# Design review: a minibinder against a viral major tail protein

The starting design is a 63-residue minibinder that lays its third strand alongside a strand of its target, a viral major tail protein, and rests its first helix against a neighbouring loop.

Target sequence: MAKKSDSFFIRAQVTVSGVTYGQTEIDLGSFVNLGVSKSTLLRIHNVQAQYLDNSDPSAMIYYDGGIPGGKLTWQLTTQTQSALIGGRRQVIHHRTGRYSQASTTGVLVQNADDTADMNPQEWQQGYLIGVETLFLGADSSATWDSGDVDINVVLECTLENATQASATALALSQQ

Starting design: SEYRQYIFRRDGRVFVQYQEFDDNGRLKRTHYEIEMSERLYRRSRRRIIDFLRSRGAPLRIDN

Here is the predicted structure of the unmutated complex.
């Protein structure tokens, strides 16, 4: 692994309101550049997430009464999106919390929190980024009586040098 | 909404934040935060500041 710096961490947050896709930008332009003679790229080594009530991180999240279960899904993409896209080349991470809920009580059980797509921390060399912006997007299959849900993500990153030709090829493939 | 950018130090580390404030001047959301070592910041400081200034939101640097 061609590691050029100490690890550093990027935290990002997107809020899901009801069943409407939400998205925020993560600006990487402070680190990723496509220089004339050499370029700097960002490598993601680890991705972690927490799903928390927007107004009270110690409170439980739960669906509207009568909803027997659902999914909370989020993605990191190299291009802006208006919906979850799963399985497309722009996706660099995709994760789904799967839930069931007792009928009228709002008791939520997480059945799974699974990654069925790109997962940098399980790959030998993580995932290399040649674009200046990532997009953190999320959606929910059902509405949350507990209120809006925050998706809180932490990325463990390093920087590395690359030739202009290889960095440009990567950036083009990710746009 | 009003957006602001900050660079500050805490506990020997350097933080870059991009924040959104509501019409009452209260913090609505921190969209992202980059936490780095002082060593990495010193190597990258010019690039970081130049980039953040190019974004158009006010930048405050606390040293």

Binder residues H31, E33 and E35 form backbone hydrogen bonds with target Q13, R11 and F9, respectively. The alternating side chains Y32, I34 and M36 cover a largely nonpolar surface that includes target F8, I10, A12, I26 and F31. From the helix, L40 meets target F8, while R47, I48, F51 and R55 line the stretch from target D27 to F31.

All structures and effects described here come from computational prediction and assessment of the interface, not from measurement. Each variant is made from, and compared with, the best design so far, called the incumbent. Residues belong to the binder unless marked as the target's.

## E33->Q

E33, on the pairing strand, contacts target R11 through its backbone. Replacing it with glutamine is predicted to leave binding about the same, and the starting design remains the incumbent. Q33 keeps the backbone hydrogen bond, which suggests that the charge contributes little in this design.

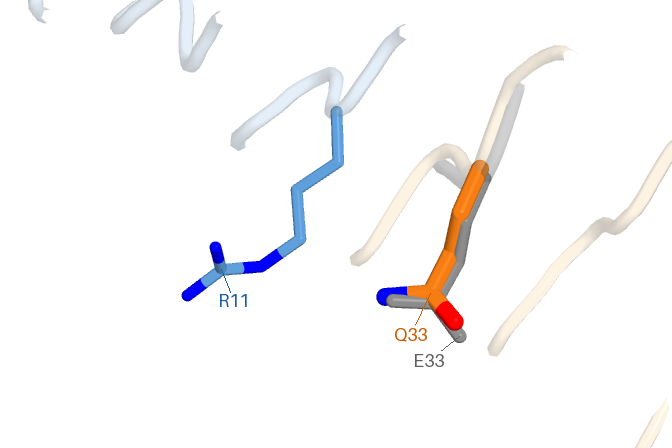
E33->Q beside target R11, with the old side chain in gray, the new one in orange and the target in blue. Here and below, any dashes link polar atoms that lie close in one sampled model; the text follows the consensus of the predictions, so the two can differ.

## I48->V

I48 sits on the helix against target S30 and F31. The valine variant is predicted to bind worse and is set aside. It cannot be placed reliably on the target, so its contacts are unknown, though a shorter side chain may fill this space less well.

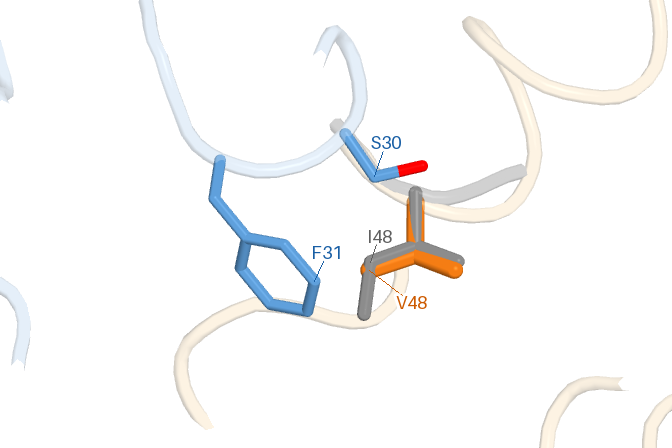
I48->V with target S30 and F31.

## F51->V

About a turn further along the helix, F51 lies against target D27, G29 and S30. Valine here is predicted to strengthen binding, and the variant becomes the incumbent.

V51 keeps target G29 and S30 but gives up D27. R47 gains hydrogen bonds to the backbone of target G29 and V32, Y32 loses its hydrogen bond to target D27, and H31 shifts from hydrogen bonding to packing with target T24. Removing the ring may let the helix settle more comfortably against the loop.

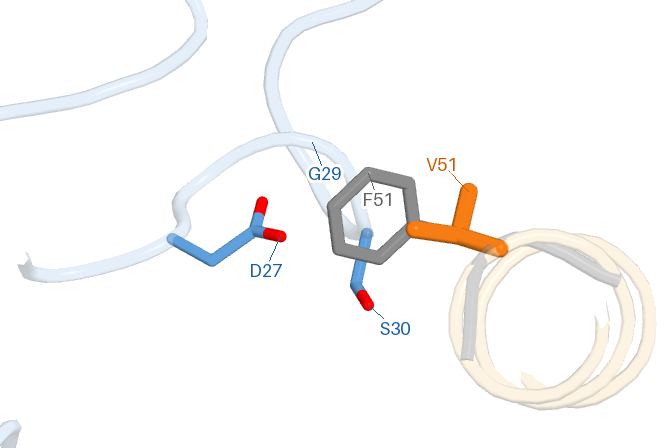
F51->V with target D27, G29 and S30.

## T30->V

T30, on the pairing strand, only grazes target Q13. With valine, the design is predicted to bind far better, so the replacement is carried forward with V51.

V30 has just as little contact with the target. Elsewhere, R47 gains a hydrogen bond to target N33, and R55 stops packing against target D27. The local contacts do not explain so large a gain; valine favors strand conformations and may steady this part of the binder.

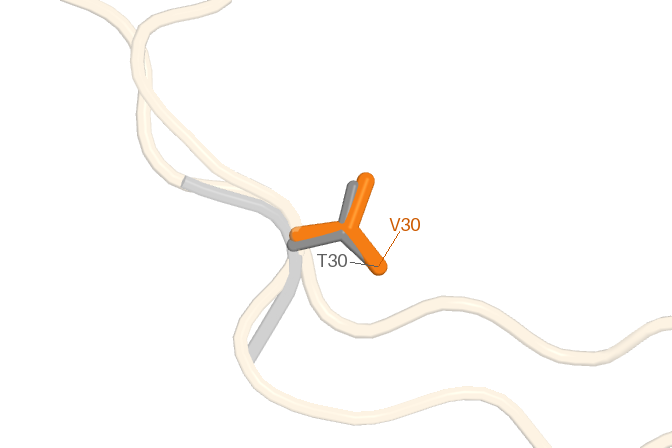
T30->V, with no target residue close enough to be drawn.

## R29->M

R29, the adjacent strand residue, makes only glancing contact with target Q13 and T15. Methionine is predicted to improve binding and joins V30 and V51 in the incumbent. M29 packs against target Q13, so the benefit plausibly comes from a flexible, uncharged side chain that lies along the glutamine more closely than arginine does.

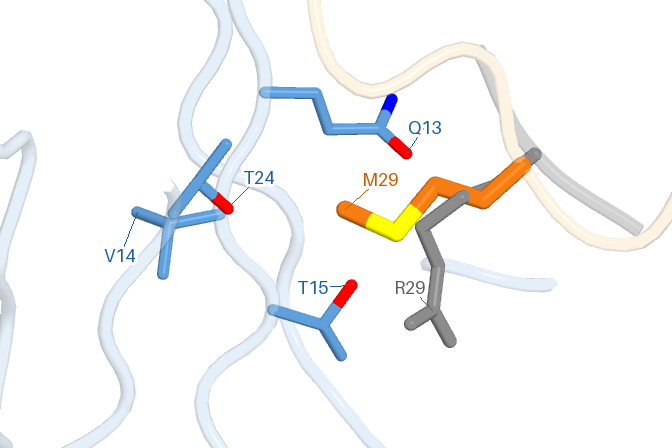
R29->M with target Q13, V14, T15 and T24.

## L40->F

L40, early in the helix, rests on target F8. The phenylalanine replacement is predicted to weaken binding and is dropped.

F40 reaches target F31 and L159 as well as F8, but M36 loses its contact with target F31, and R47 its hydrogen bond to target N33. The larger ring seems to gain its contacts at the expense of packing that is already in place.

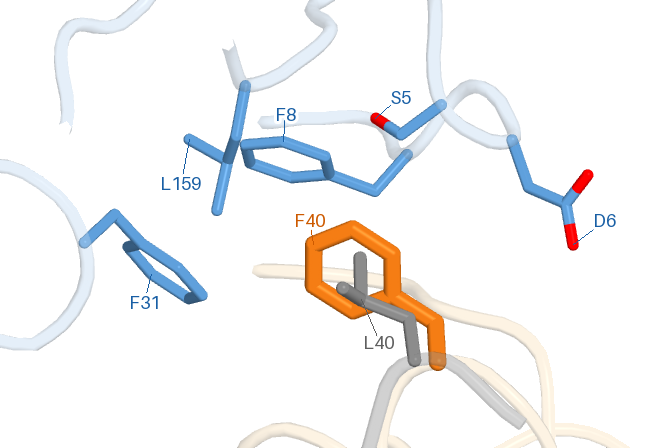
L40->F among target S5, D6, F8, F31 and L159.

## V51->L

The incumbent's V51 covers target G29 and S30. Lengthening it to leucine is predicted to weaken binding greatly, so valine stays.

L51 touches the same residues, while R47 gains a hydrogen bond to the backbone of target S30 and loses the one to target N33. Leucine's shape may shift the helix against the loop, although these modest changes do not fully account for the size of the loss.

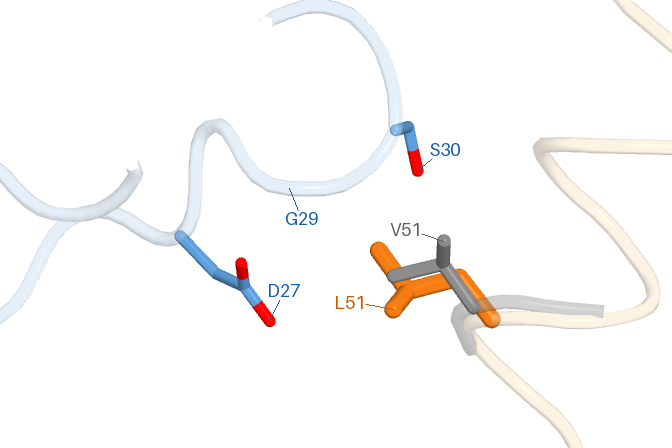
V51->L with target D27, G29 and S30.

## M36->Q

M36, at the end of the pairing strand, lies against target F31. The glutamine variant is predicted to bind far worse and is not kept. No dependable bound arrangement emerges for it. A likely difficulty is that a polar amide, though similar to methionine in length, is costly to bury beside an aromatic ring.

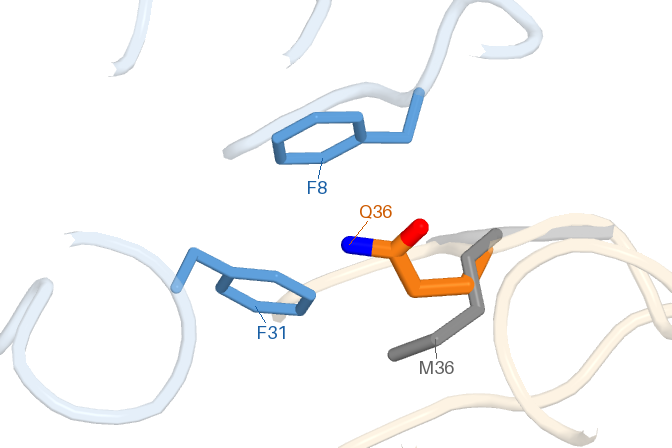
M36->Q laid onto the earlier design's pose, with target F8 and F31.

## E33->M

In the present incumbent, E33 forms a salt bridge with target R11 in addition to its backbone hydrogen bond. Methionine is predicted to weaken binding, and glutamate is retained.

M33 preserves only the backbone bond, pointing to the lost charge pair as the cause. This is compatible with the neutral result for E33->Q, which is made in a design that has no such bridge to lose.

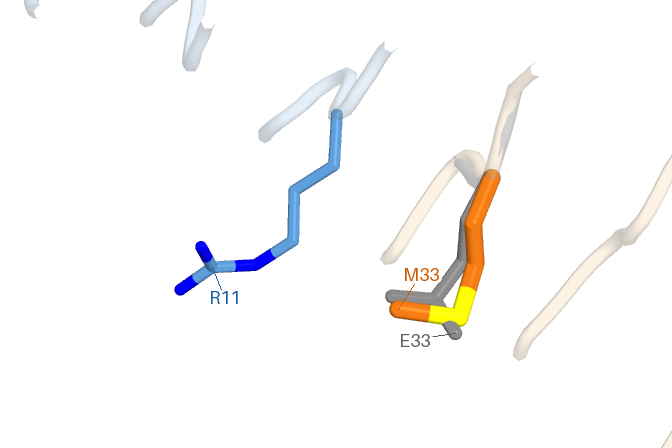
E33->M beside target R11.

## I48->K

I48 supplies a branched hydrocarbon surface to target S30 and F31. With lysine in its place, predicted binding is far worse, and the incumbent stands. The variant's position on the target is too uncertain to read contacts from. Burying a charge next to target F31 is probably unfavorable.

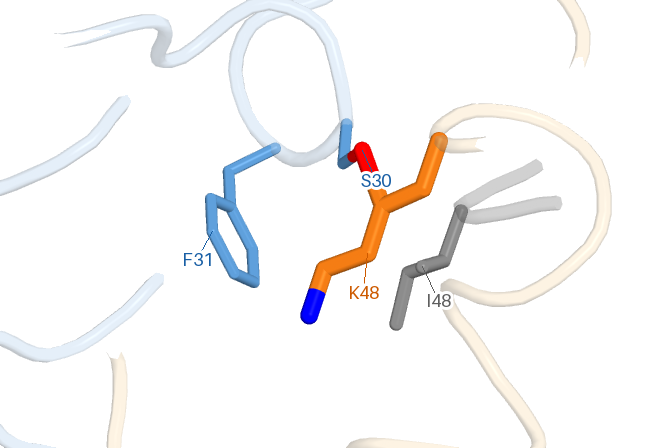
I48->K with target S30 and F31.

## E35->H

E35 pairs with the backbone of target F9 and, in the incumbent, forms a salt bridge with target R11. Histidine is predicted to weaken binding sharply and is not adopted.

H35 keeps the backbone bond and adds packing against target F9, but the salt bridge disappears, as does the hydrogen bond from R47 to target N33. The new ring contact appears to be a poor exchange for an acid near the target's arginine.

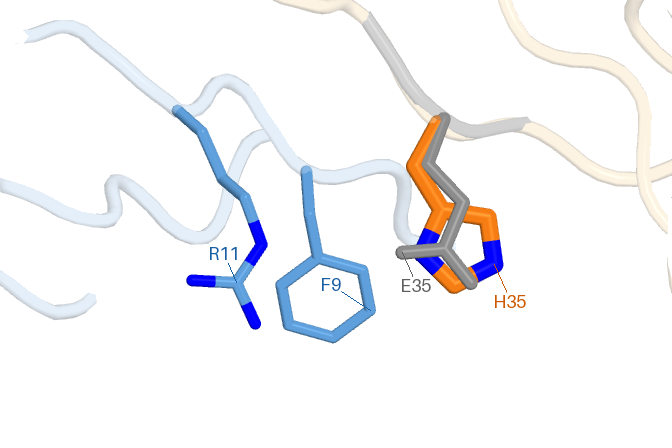
E35->H with target F9 and R11.

## M36->I

M36 meets target F31 with an unbranched, flexible side chain. The isoleucine variant is predicted to bind worse, so methionine remains.

I36 touches both target F8 and F31, yet E33 loses its salt bridge with target R11. Nonpolar character alone seems insufficient here, perhaps because branching near the backbone alters how the strand sits.

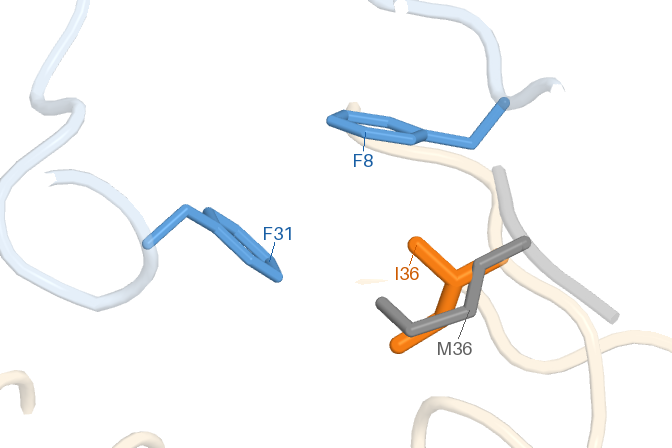
M36->I with target F8 and F31.

## L52->R

L52, on the helix, just brushes target S30. Arginine is predicted to make binding much weaker and is discarded. The variant has no reliable placement, and the slight original contact does not explain the result. Leucine may support the binder's own packing, which a charged side chain could disrupt.

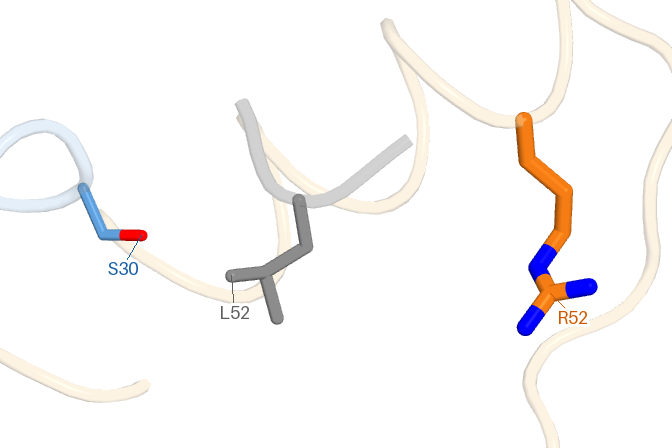
L52->R laid onto the earlier design's pose, with target S30.

## E33->D

E33 holds target R11 through both its backbone and its charge. Aspartate, the shorter acid, gives a variant that is predicted to bind far worse and is not carried forward.

D33 retains the backbone bond but makes no salt bridge. R47 also loses its hydrogen bond to target N33, while R55 regains packing against target D27. Charge apparently needs sufficient reach, and aspartate's poor fit to strands may explain why it costs more than methionine.

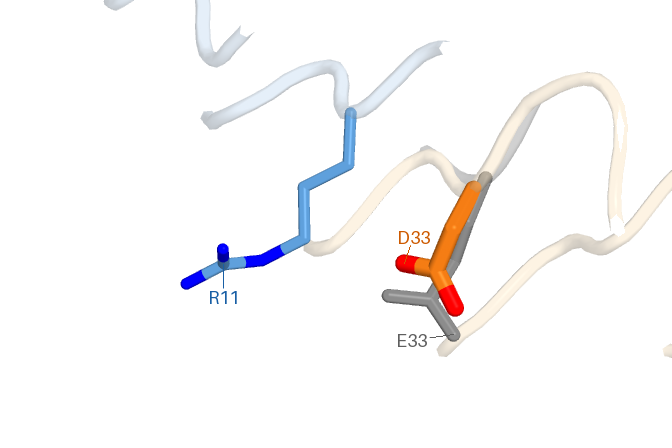
E33->D beside target R11.

## L40->V

L40 contacts the ring of target F8. Shortening it to valine is predicted to weaken binding, leaving the incumbent unchanged.

V40 touches target D6 and F8, and S44 comes into contact with target F31, so lost contacts do not explain the outcome. Valine is less suited to a helix, and together with the phenylalanine result this suggests that leucine has the most suitable shape of those tried.

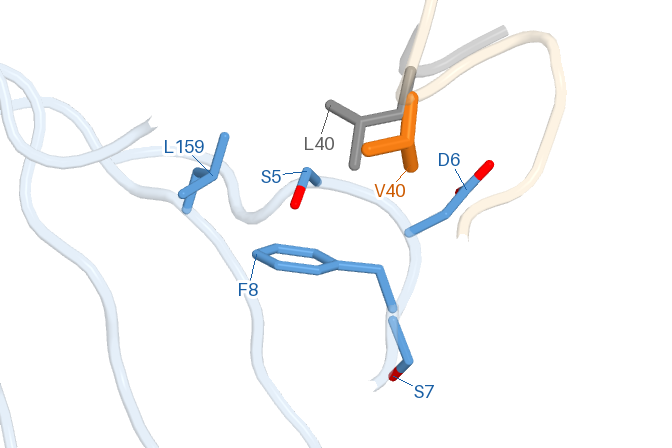
L40->V among target S5, D6, S7, F8 and L159.

## Y32->M

Y32 extends from the pairing strand over target A12, I26 and D27. The methionine variant is predicted to bind much worse, and tyrosine stays.

M32 keeps target I26 and D27 but trades target A12 for I10. Although E33 gains packing with target R11, H31 loses its packing with target T24 and R47 its hydrogen bond to target N33. The broad, rigid ring probably seats the strand in a way that a slender chain cannot.

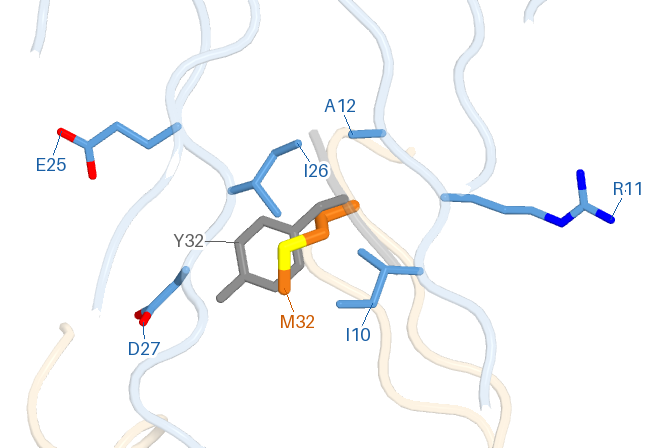
Y32->M with target I10, R11, A12, E25, I26 and D27.

## I48->E

I48 packs into the loop at target S30 and F31. Glutamate is predicted to weaken binding severely and is rejected.

E48 forms a hydrogen bond with target S30 but no longer packs against target F31. R47 loses its hydrogen bonds to target N33 and the backbone of target V32, and V51 loses target S30. As the valine and lysine variants also suggest, the helix seems to need a full-sized nonpolar residue here.

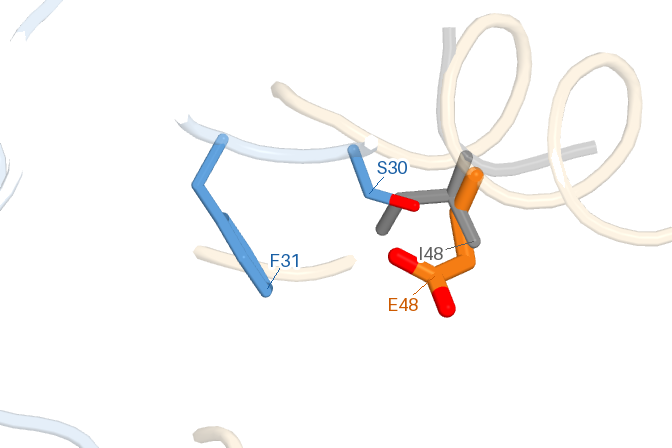
I48->E with target S30 and F31.

## V51->Q

V51 makes a compact contact with target G29 and S30. With glutamine, the design is predicted to bind worse, so the incumbent holds.

Q51 keeps those contacts and adds both packing and a hydrogen bond with target D27. R55 also packs against target D27, while E33 loses its salt bridge with target R11. Every larger residue tried here trails valine, which suggests limited room, though size alone does not explain why leucine fares worse than glutamine.

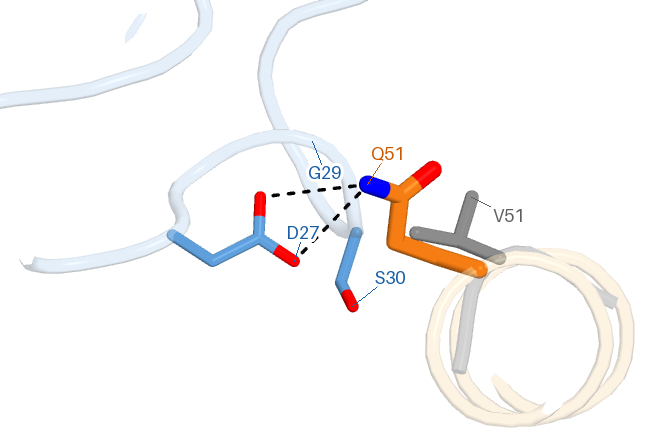
V51->Q with target D27, G29 and S30.

## The resulting design: R29->M, T30->V and F51->V

The best design of the series carries these three replacements. It is predicted to bind far better than the starting design, and its interface is modelled with confidence.

Final design: SEYRQYIFRRDGRVFVQYQEFDDNGRLKMVHYEIEMSERLYRRSRRRIIDVLRSRGAPLRIDN

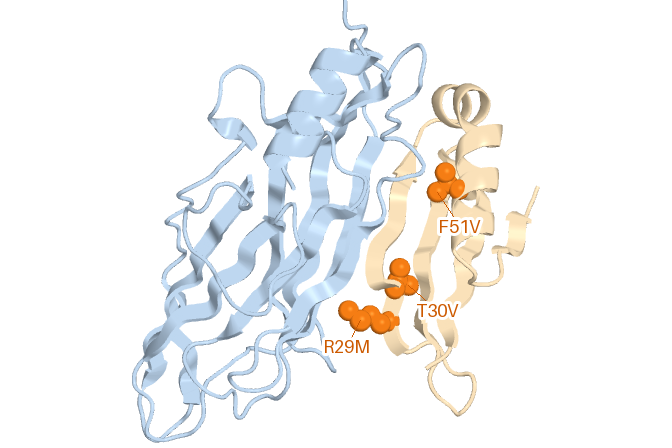
The whole final complex, with the target in pale blue, the binder in pale orange and the side chains from R29->M, T30->V and F51->V as orange spheres.

## What this target wants from a binder

The predictions favor a strand whose positions 31, 33 and 35 pair with the backbone of target Q13, R11 and F9. Glutamates at 33 and 35 suit target R11, offering both charge and reach. Earlier in the strand, methionine is preferred over arginine at 29, and valine strongly over threonine at 30, despite having little direct contact.

Across the nonpolar surface, the favored residues are an aromatic Y32 against target A12 and I26, a flexible M36 and a bulky aliphatic I48 against target F31, and L40 against target F8. Position 51 does best with a compact valine over target G29 and S30, and leucine is much preferred to arginine at 52.

Several other positions contribute in the final model but are untested by replacement. I34 covers target F8, I10 and F31; S37 and R39 engage target D6; and R55 pairs with target D27. R47 forms hydrogen bonds with target N33 and the backbone of target G29 and V32. Its bond to target N33 is missing in many of the variants predicted to bind worse, and may signal a well-seated helix.

The predictions disfavor polar or charged replacements at 36, 48 and 52, removal of the ring at 32, longer side chains at 51, and loss of the salt bridges to target R11. Extra contacts alone are a poor guide: F40, I36 and Q51 each touch more of the target, yet each is predicted to weaken binding while an interaction elsewhere is lost.